Client: An isoleucine on one of the target's helices lies right against the nanobody's CDR2 loop. The target is a GAF domain-containing protein from Peptostreptococcus, possibly just one domain of it.

Target sequence: MFDIKIFDGLSTEEKYASMVMAIRGLVDTDDSVVSKLANASALINAIVGRMNWCGFYLDNGKQLELGPFQGMPACTKINYESGVCGKSFSIKKTLRVDNVHNFEGHIACDAASNSELVIPIIKDGVCKGVLDMDSAEFSRFGELEEKYIGECVKIIEAHVF

Starting nanobody: QVQLQESGGGLVQAGGSLRLSCAASGNSISNYYVGWYRQAPGKERELVASIFAQGFPGYADSVKGRFTISRDNAKNTVYLQMNSLKPEDTAVYYCAAQEETGDTIRYGGEETYDYWGQGTQVTVSS

Co-folded model of the target and the binder:
Amino acid sequence: MFDIKIFDGLSTEEKYASMVMAIRGLVDTDDSVVSKLANASALINAIVGRMNWCGFYLDNGKQLELGPFQGMPACTKINYESGVCGKSFSIKKTLRVDNVHNFEGHIACDAASNSELVIPIIKDGVCKGVLDMDSAEFSRFGELEEKYIGECVKIIEAHVF
Amino acid sequence: QVQLQESGGGLVQAGGSLRLSCAASGNSISNYYVGWYRQAPGKERELVASIFAQGFPGYADSVKGRFTISRDNAKNTVYLQMNSLKPEDTAVYYCAAQEETGDTIRYGGEETYDYWGQGTQVTVSS
Repeated sequence: MFDIKIFDGLSTEEKYASMVMAIRGLVDTDDSVVSKLANASALINAIVGRMNWCGFYLDNGKQLELGPFQGMPACTKINYESGVCGKSFSIKKTLRVDNVHNFEGHIACDAASNSELVIPIIKDGVCKGVLDMDSAEFSRFGELEEKYIGECVKIIEAHVF
Repeated sequence: QVQLQESGGGLVQAGGSLRLSCAASGNSISNYYVGWYRQAPGKERELVASIFAQGFPGYADSVKGRFTISRDNAKNTVYLQMNSLKPEDTAVYYCAAQEETGDTIRYGGEETYDYWGQGTQVTVSS
């Protein structure tokens, strides 16, 4: 059983560094993709905090489709190039959006979201999907989040896909 | 260093069309995210359309289906084709560019753009 209390008393950067170490244990297993991503989204959501949504959209060959996540129900399908997720997928770059209301084509699946971080999952030059994170705070995601959550995505790329 | 110059604005009747150009000089903008903004009198500046270095245009809801953004890297220019113009489109139009360096693109509002043009007036009469 994973116990979040092992992070009590750590600074934010120490928590994020420990998150990177812990996620390897969740995904370097013989479990299914669904199980690995379910636990990955749960860990990232619990450690990073102050997010209202944390989950995956996966390429199904025609569009992005909702994968495992934490939060309220969301859009089940996102066209390539649509919204922050679709654009991140298509350009193969992380999109860090300080205010989603200033991003044209934002998909308003959760009206409470004000900032968003989307990181593409790339294996052998092929984008498999994205990790999408939303917060009700503006500018919730900074360089620290980008760095350490990015490292989690690299581990996911290596052990899930 | 990049300098941006908008052109193509003017007075047009409602229902008409204009094509705005954002010509860059000094350096190539082929690796830049480019946004078109507009500011009507007494209103906040708003994003109208954008295009990544890789293409993939985006549009504000108020102009979707009427405006088309495109880029021509050989001419170092980004265009905004504005069709079916309405009096509500009357504004000063600005282009802005942000370099796509590294693996992350930050959208922090107007402050994240590296360069802005001087603006071109578009006036749509009834």

How do they meet?

Consultant: That isoleucine is target I91, and binder F52, Q54 and F56 gather around it. Nearby, CDR3 pairs backbone to backbone with the target segment from T94 to D98. Numbering is sequential along each chain, with no antibody scheme. All structures and effects here come from a structural model, so they are plausible predictions that remain unverified.

Client: The first step is I105Y in CDR3. Binder I105 rests against target K93 and L95, with backbone hydrogen bonds to T94 and R96. What happens?

Consultant: The edit is predicted to be severely damaging, and the starting design remains the baseline. The nanobody can no longer be placed reliably, so its new contacts are unknown. Backbone pairing probably holds this side chain in a space too tight for a tyrosine ring.

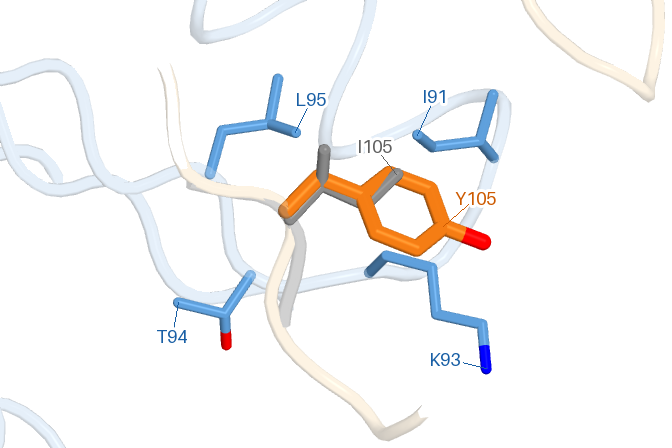
Binder edit I105Y, with the old side chain gray, the new one orange, and target I91, K93, T94 and L95 blue. Dashes in these pictures mark polar contacts in a single prediction; the text goes by what most predictions agree on, which may be fewer bonds.

Client: What about T101G, at a CDR3 threonine with no lasting target contact?

Consultant: It is predicted to be tolerated, with essentially no change, so the baseline keeps T101. Glycine makes no lasting contact either, which suggests that this side chain contributes little.

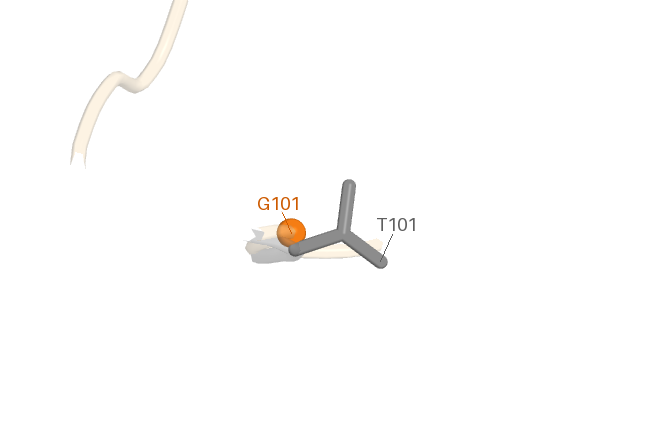
Binder edit T101G, with no target residue near enough to draw.

Client: Binder D103 hydrogen bonds to target T94, backbone to backbone. How does D103N fare?

Consultant: The calculation favors it, and it becomes the baseline. Asparagine keeps the same backbone pairing, so the contacts do not explain the gain. Removing a negative charge while keeping a small polar shape may suit the loop.

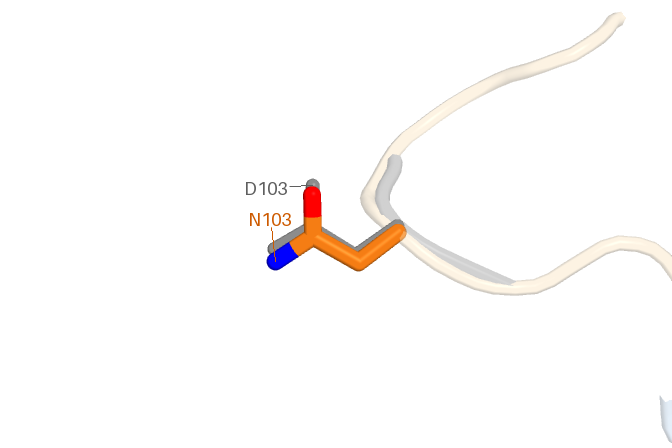
Binder edit D103N, with no target residue within drawing range.

Client: And N103R, replacing that new asparagine opposite target T94?

Consultant: Arginine is inferior by the score, so N103 stays. The backbone bond to T94 survives. The cost may lie in the longer side chain or its positive charge, since target K93 is nearby.

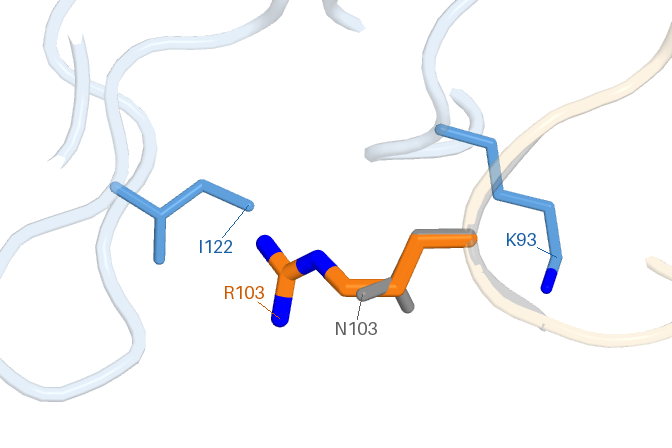
Binder edit N103R, shown with target K93 and I122.

Client: Next is T104Y. Binder T104 sits against target T94 and E146 and hydrogen bonds to E146.

Consultant: This design is predicted to bind far worse and is set aside. No dependable arrangement of the complex emerges. Threonine holds its hydroxyl close to the backbone, whereas tyrosine carries it beyond a bulky ring, probably overshooting E146 and crowding the paired strands.

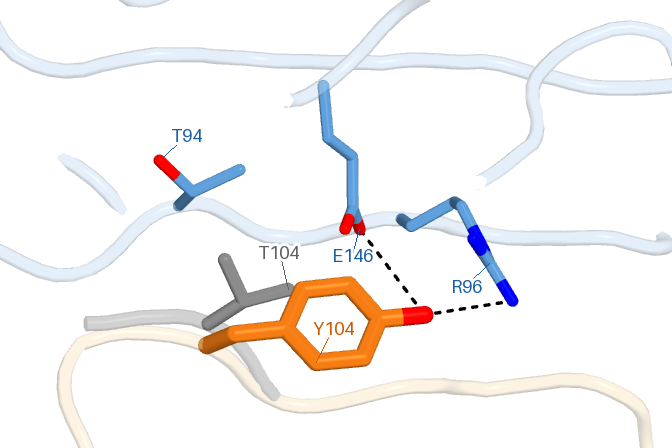
Binder edit T104Y beside target T94, R96 and E146.

Client: Binder Y107 pairs with the backbone of target R96 and D98, touches V97 and F103, and hydrogen bonds to E104. What does Y107N do?

Consultant: It is computed to be unfavorable, leaving the baseline as it is. Asparagine retains the backbone pairing and the F103 contact but loses V97 and E104. A short polar amide is probably a poor cover for the nonpolar patch formed by V97 and F103.

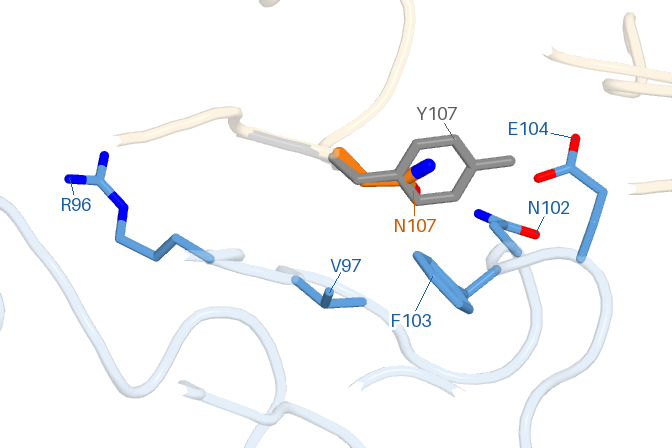
Binder edit Y107N among target R96, V97, N102, F103 and E104.

Client: The neighboring binder residue, G108, only grazes target D98. What comes of G108P?

Consultant: The calculation strongly disfavors it, so glycine stays. Proline grazes D98 too, and the contacts offer no explanation. Its ring restricts backbone angles and removes the amide hydrogen, which could strain CDR3 where it leaves the target strand.

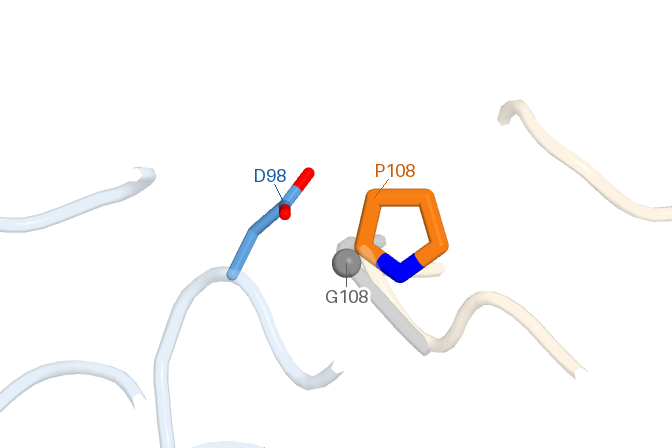
Binder edit G108P next to target D98.

Client: Over in CDR2, F52 lies against target K87, I91 and L95. How about F52Y?

Consultant: With tyrosine the nanobody is predicted to bind worse, and F52 is retained. The ring still meets K87 and I91, but contact with L95 disappears. The added hydroxyl needs water or a hydrogen bond partner, so it may shift the ring away from that leucine.

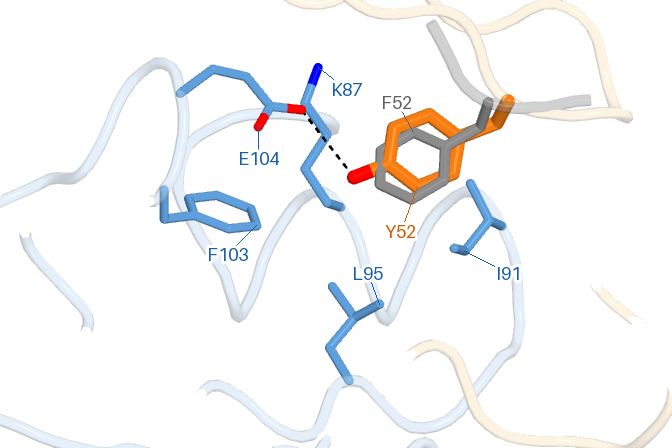
Binder edit F52Y with target K87, I91, L95, F103 and E104.

Client: G58Q adds a side chain to a CDR2 glycine that just brushes target E104. What is the result?

Consultant: It is disfavored by the calculation and is not carried forward. Glutamine reaches target K87 and F103, but binder S50 loses its hydrogen bond to target E104. The extra bulk seems to disturb its surroundings by more than the new contacts repay.

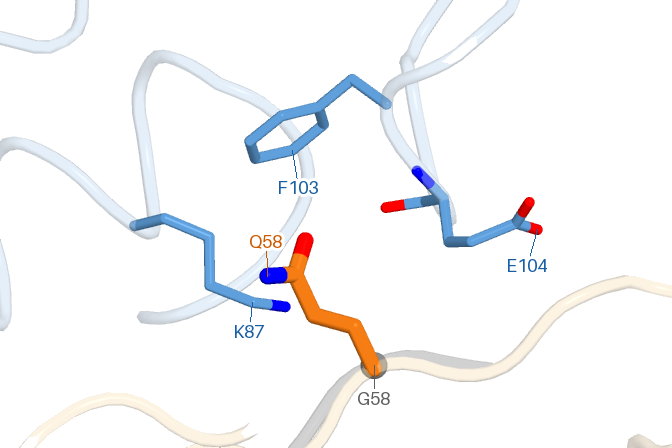
Binder edit G58Q near target K87, F103 and E104.

Client: Back in CDR3, what does N103L do to the asparagine paired with the backbone of target T94?

Consultant: Leucine is far inferior by the score, so the baseline holds. The backbone bond is again intact, leaving the cause uncertain. Taken with aspartate and arginine, this suggests a preference for a small, neutral, polar side chain, perhaps because it faces water.

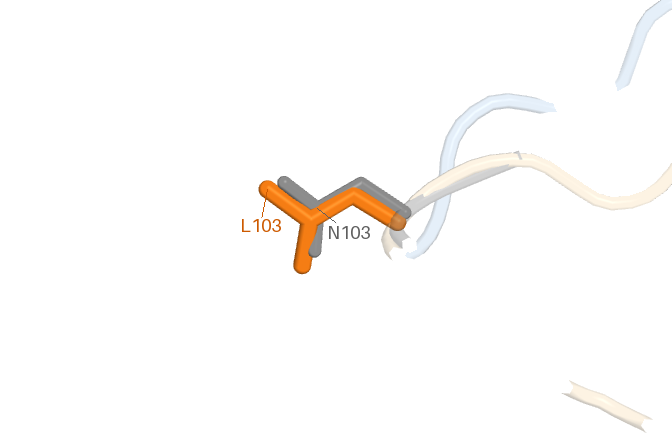
Binder edit N103L, with no target residue close enough to appear.

Client: Binder E100 has a hydrogen bond to target K93 involving the backbone. What follows from E100W?

Consultant: The edit is computed to be highly unfavorable, and E100 remains. The model settles on no trustworthy placement of the binder. A large indole may not fit here, and it also removes a negative charge that complements the lysine.

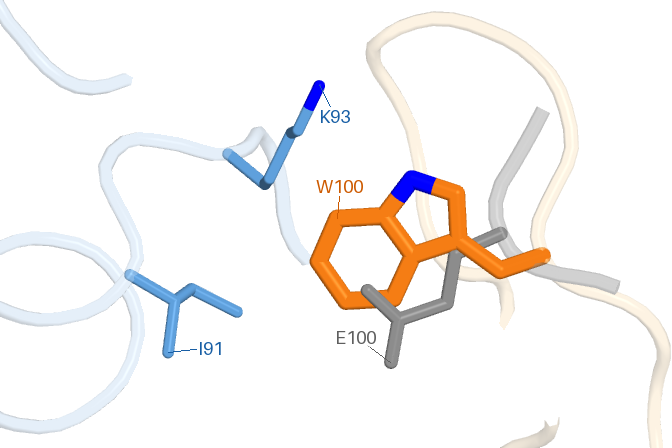
Binder edit E100W alongside target I91 and K93.

Client: The next step is F56L in CDR2, where phenylalanine touches target E81, S90 and I91.

Consultant: This one is predicted to bind better, and L56 joins N103 in the baseline. Leucine keeps E81 and I91 while trading S90 for K87. Elsewhere, binder E100 gains a salt bridge with target K93. A smaller side chain may let the nanobody seat more comfortably, though the local and distant effects cannot be separated.

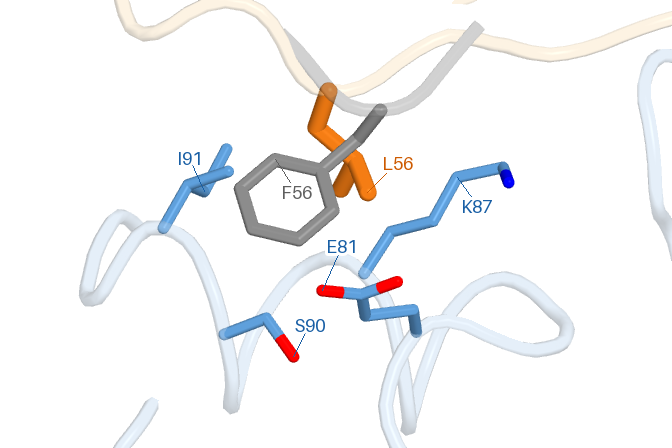
Binder edit F56L facing target E81, K87, S90 and I91.

Client: In this baseline, binder Y107 pairs with the backbone of target R96, touches V97 and E104, and hydrogen bonds to E104. What about Y107L?

Consultant: Leucine is predicted to be advantageous and enters the baseline. It contacts target V97 and F103 and pairs with the backbone of both R96 and D98. The E104 bond is gone, as it is with asparagine, so that bond appears dispensable. What distinguishes leucine from asparagine is probably its nonpolar fit against V97 and F103.

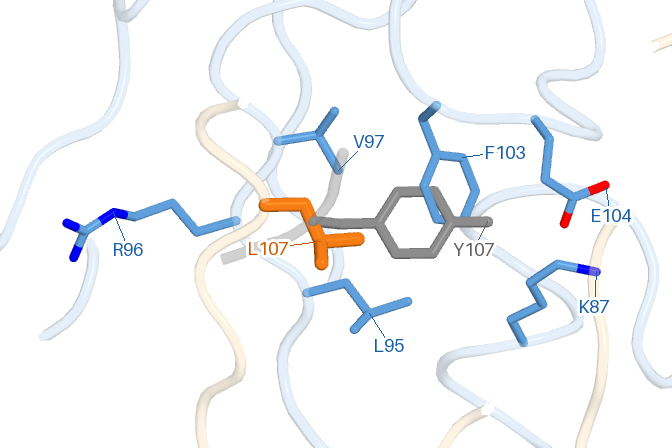
Binder edit Y107L amid target K87, L95, R96, V97, F103 and E104.

Client: Binder L56 now contacts target E81, K87 and I91. How does L56G compare?

Consultant: Predicted binding is much worse, so leucine stays. Glycine makes a backbone hydrogen bond to K87, but the side-chain packing vanishes, and binder Q54 loses contact with target I91. A more flexible loop may struggle to hold its shape against the helix.

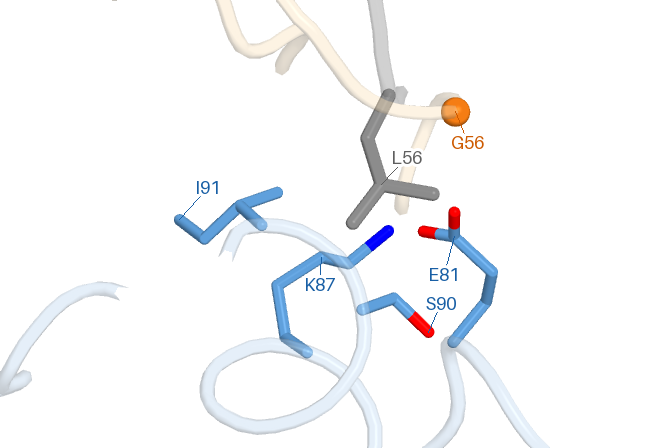
Binder edit L56G with target E81, K87, S90 and I91.

Client: And L56A, at the same leucine against target E81, K87 and I91?

Consultant: Alanine is about level by the score, and the baseline keeps L56. It touches only E81, so leucine's other contacts seem to matter little. The glycine penalty may therefore reflect backbone freedom or the loss of the first side-chain carbon, while the gain over phenylalanine may come from shedding bulk.

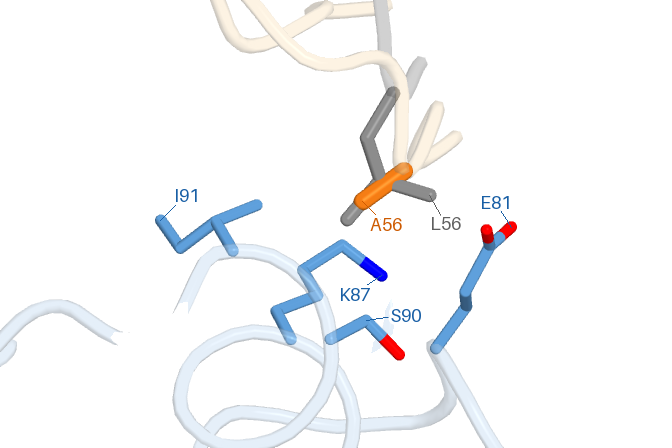
Binder edit L56A opposite target E81, K87, S90 and I91.

Client: Which design comes out best overall?

Consultant: It is D103N+F56L+Y107L, which is predicted to bind far better than the starting nanobody and has a confidently modelled interface.

Final sequence: QVQLQESGGGLVQAGGSLRLSCAASGNSISNYYVGWYRQAPGKERELVASIFAQGLPGYADSVKGRFTISRDNAKNTVYLQMNSLKPEDTAVYYCAAQEETGNTIRLGGEETYDYWGQGTQVTVSS

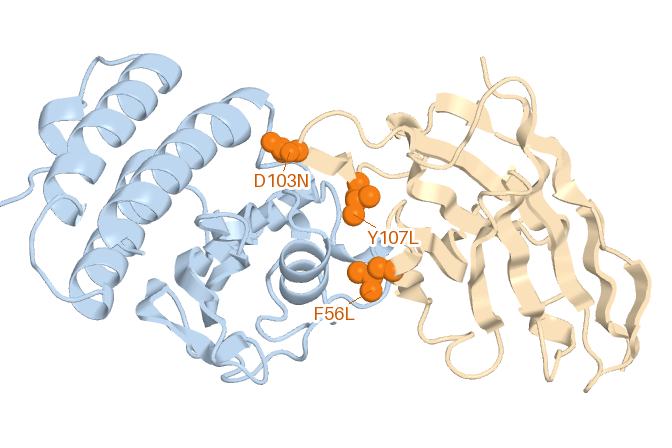
The whole final complex, with the target pale blue, the binder pale orange and the side chains changed by D103N+F56L+Y107L as orange spheres.

Client: So what does this target want from a binder?

Consultant: The predictions favor a CDR3 that runs along target T94 to D98, paired through the backbone of binder positions 103, 105 and 107. They prefer a small, neutral, polar residue at 103, threonine at 104 to reach target E146, and aliphatic side chains at 105 and 107 to cover target L95, V97 and F103. Salt bridges flank this stretch, from binder E100 to target K93 and from binder R106 to target D98, although no edit probes R106.

In CDR2, they favor phenylalanine at 52 against target K87, I91 and L95, and a modest nonpolar residue, leucine or alanine, at 56.

They argue against large aromatics at binder positions 100, 104 and 105, arginine or leucine at 103, and asparagine at 107. An added hydroxyl at 52 and glycine at 56 are also disfavored, while the existing glycines fare better than glutamine at 58 or proline at 108.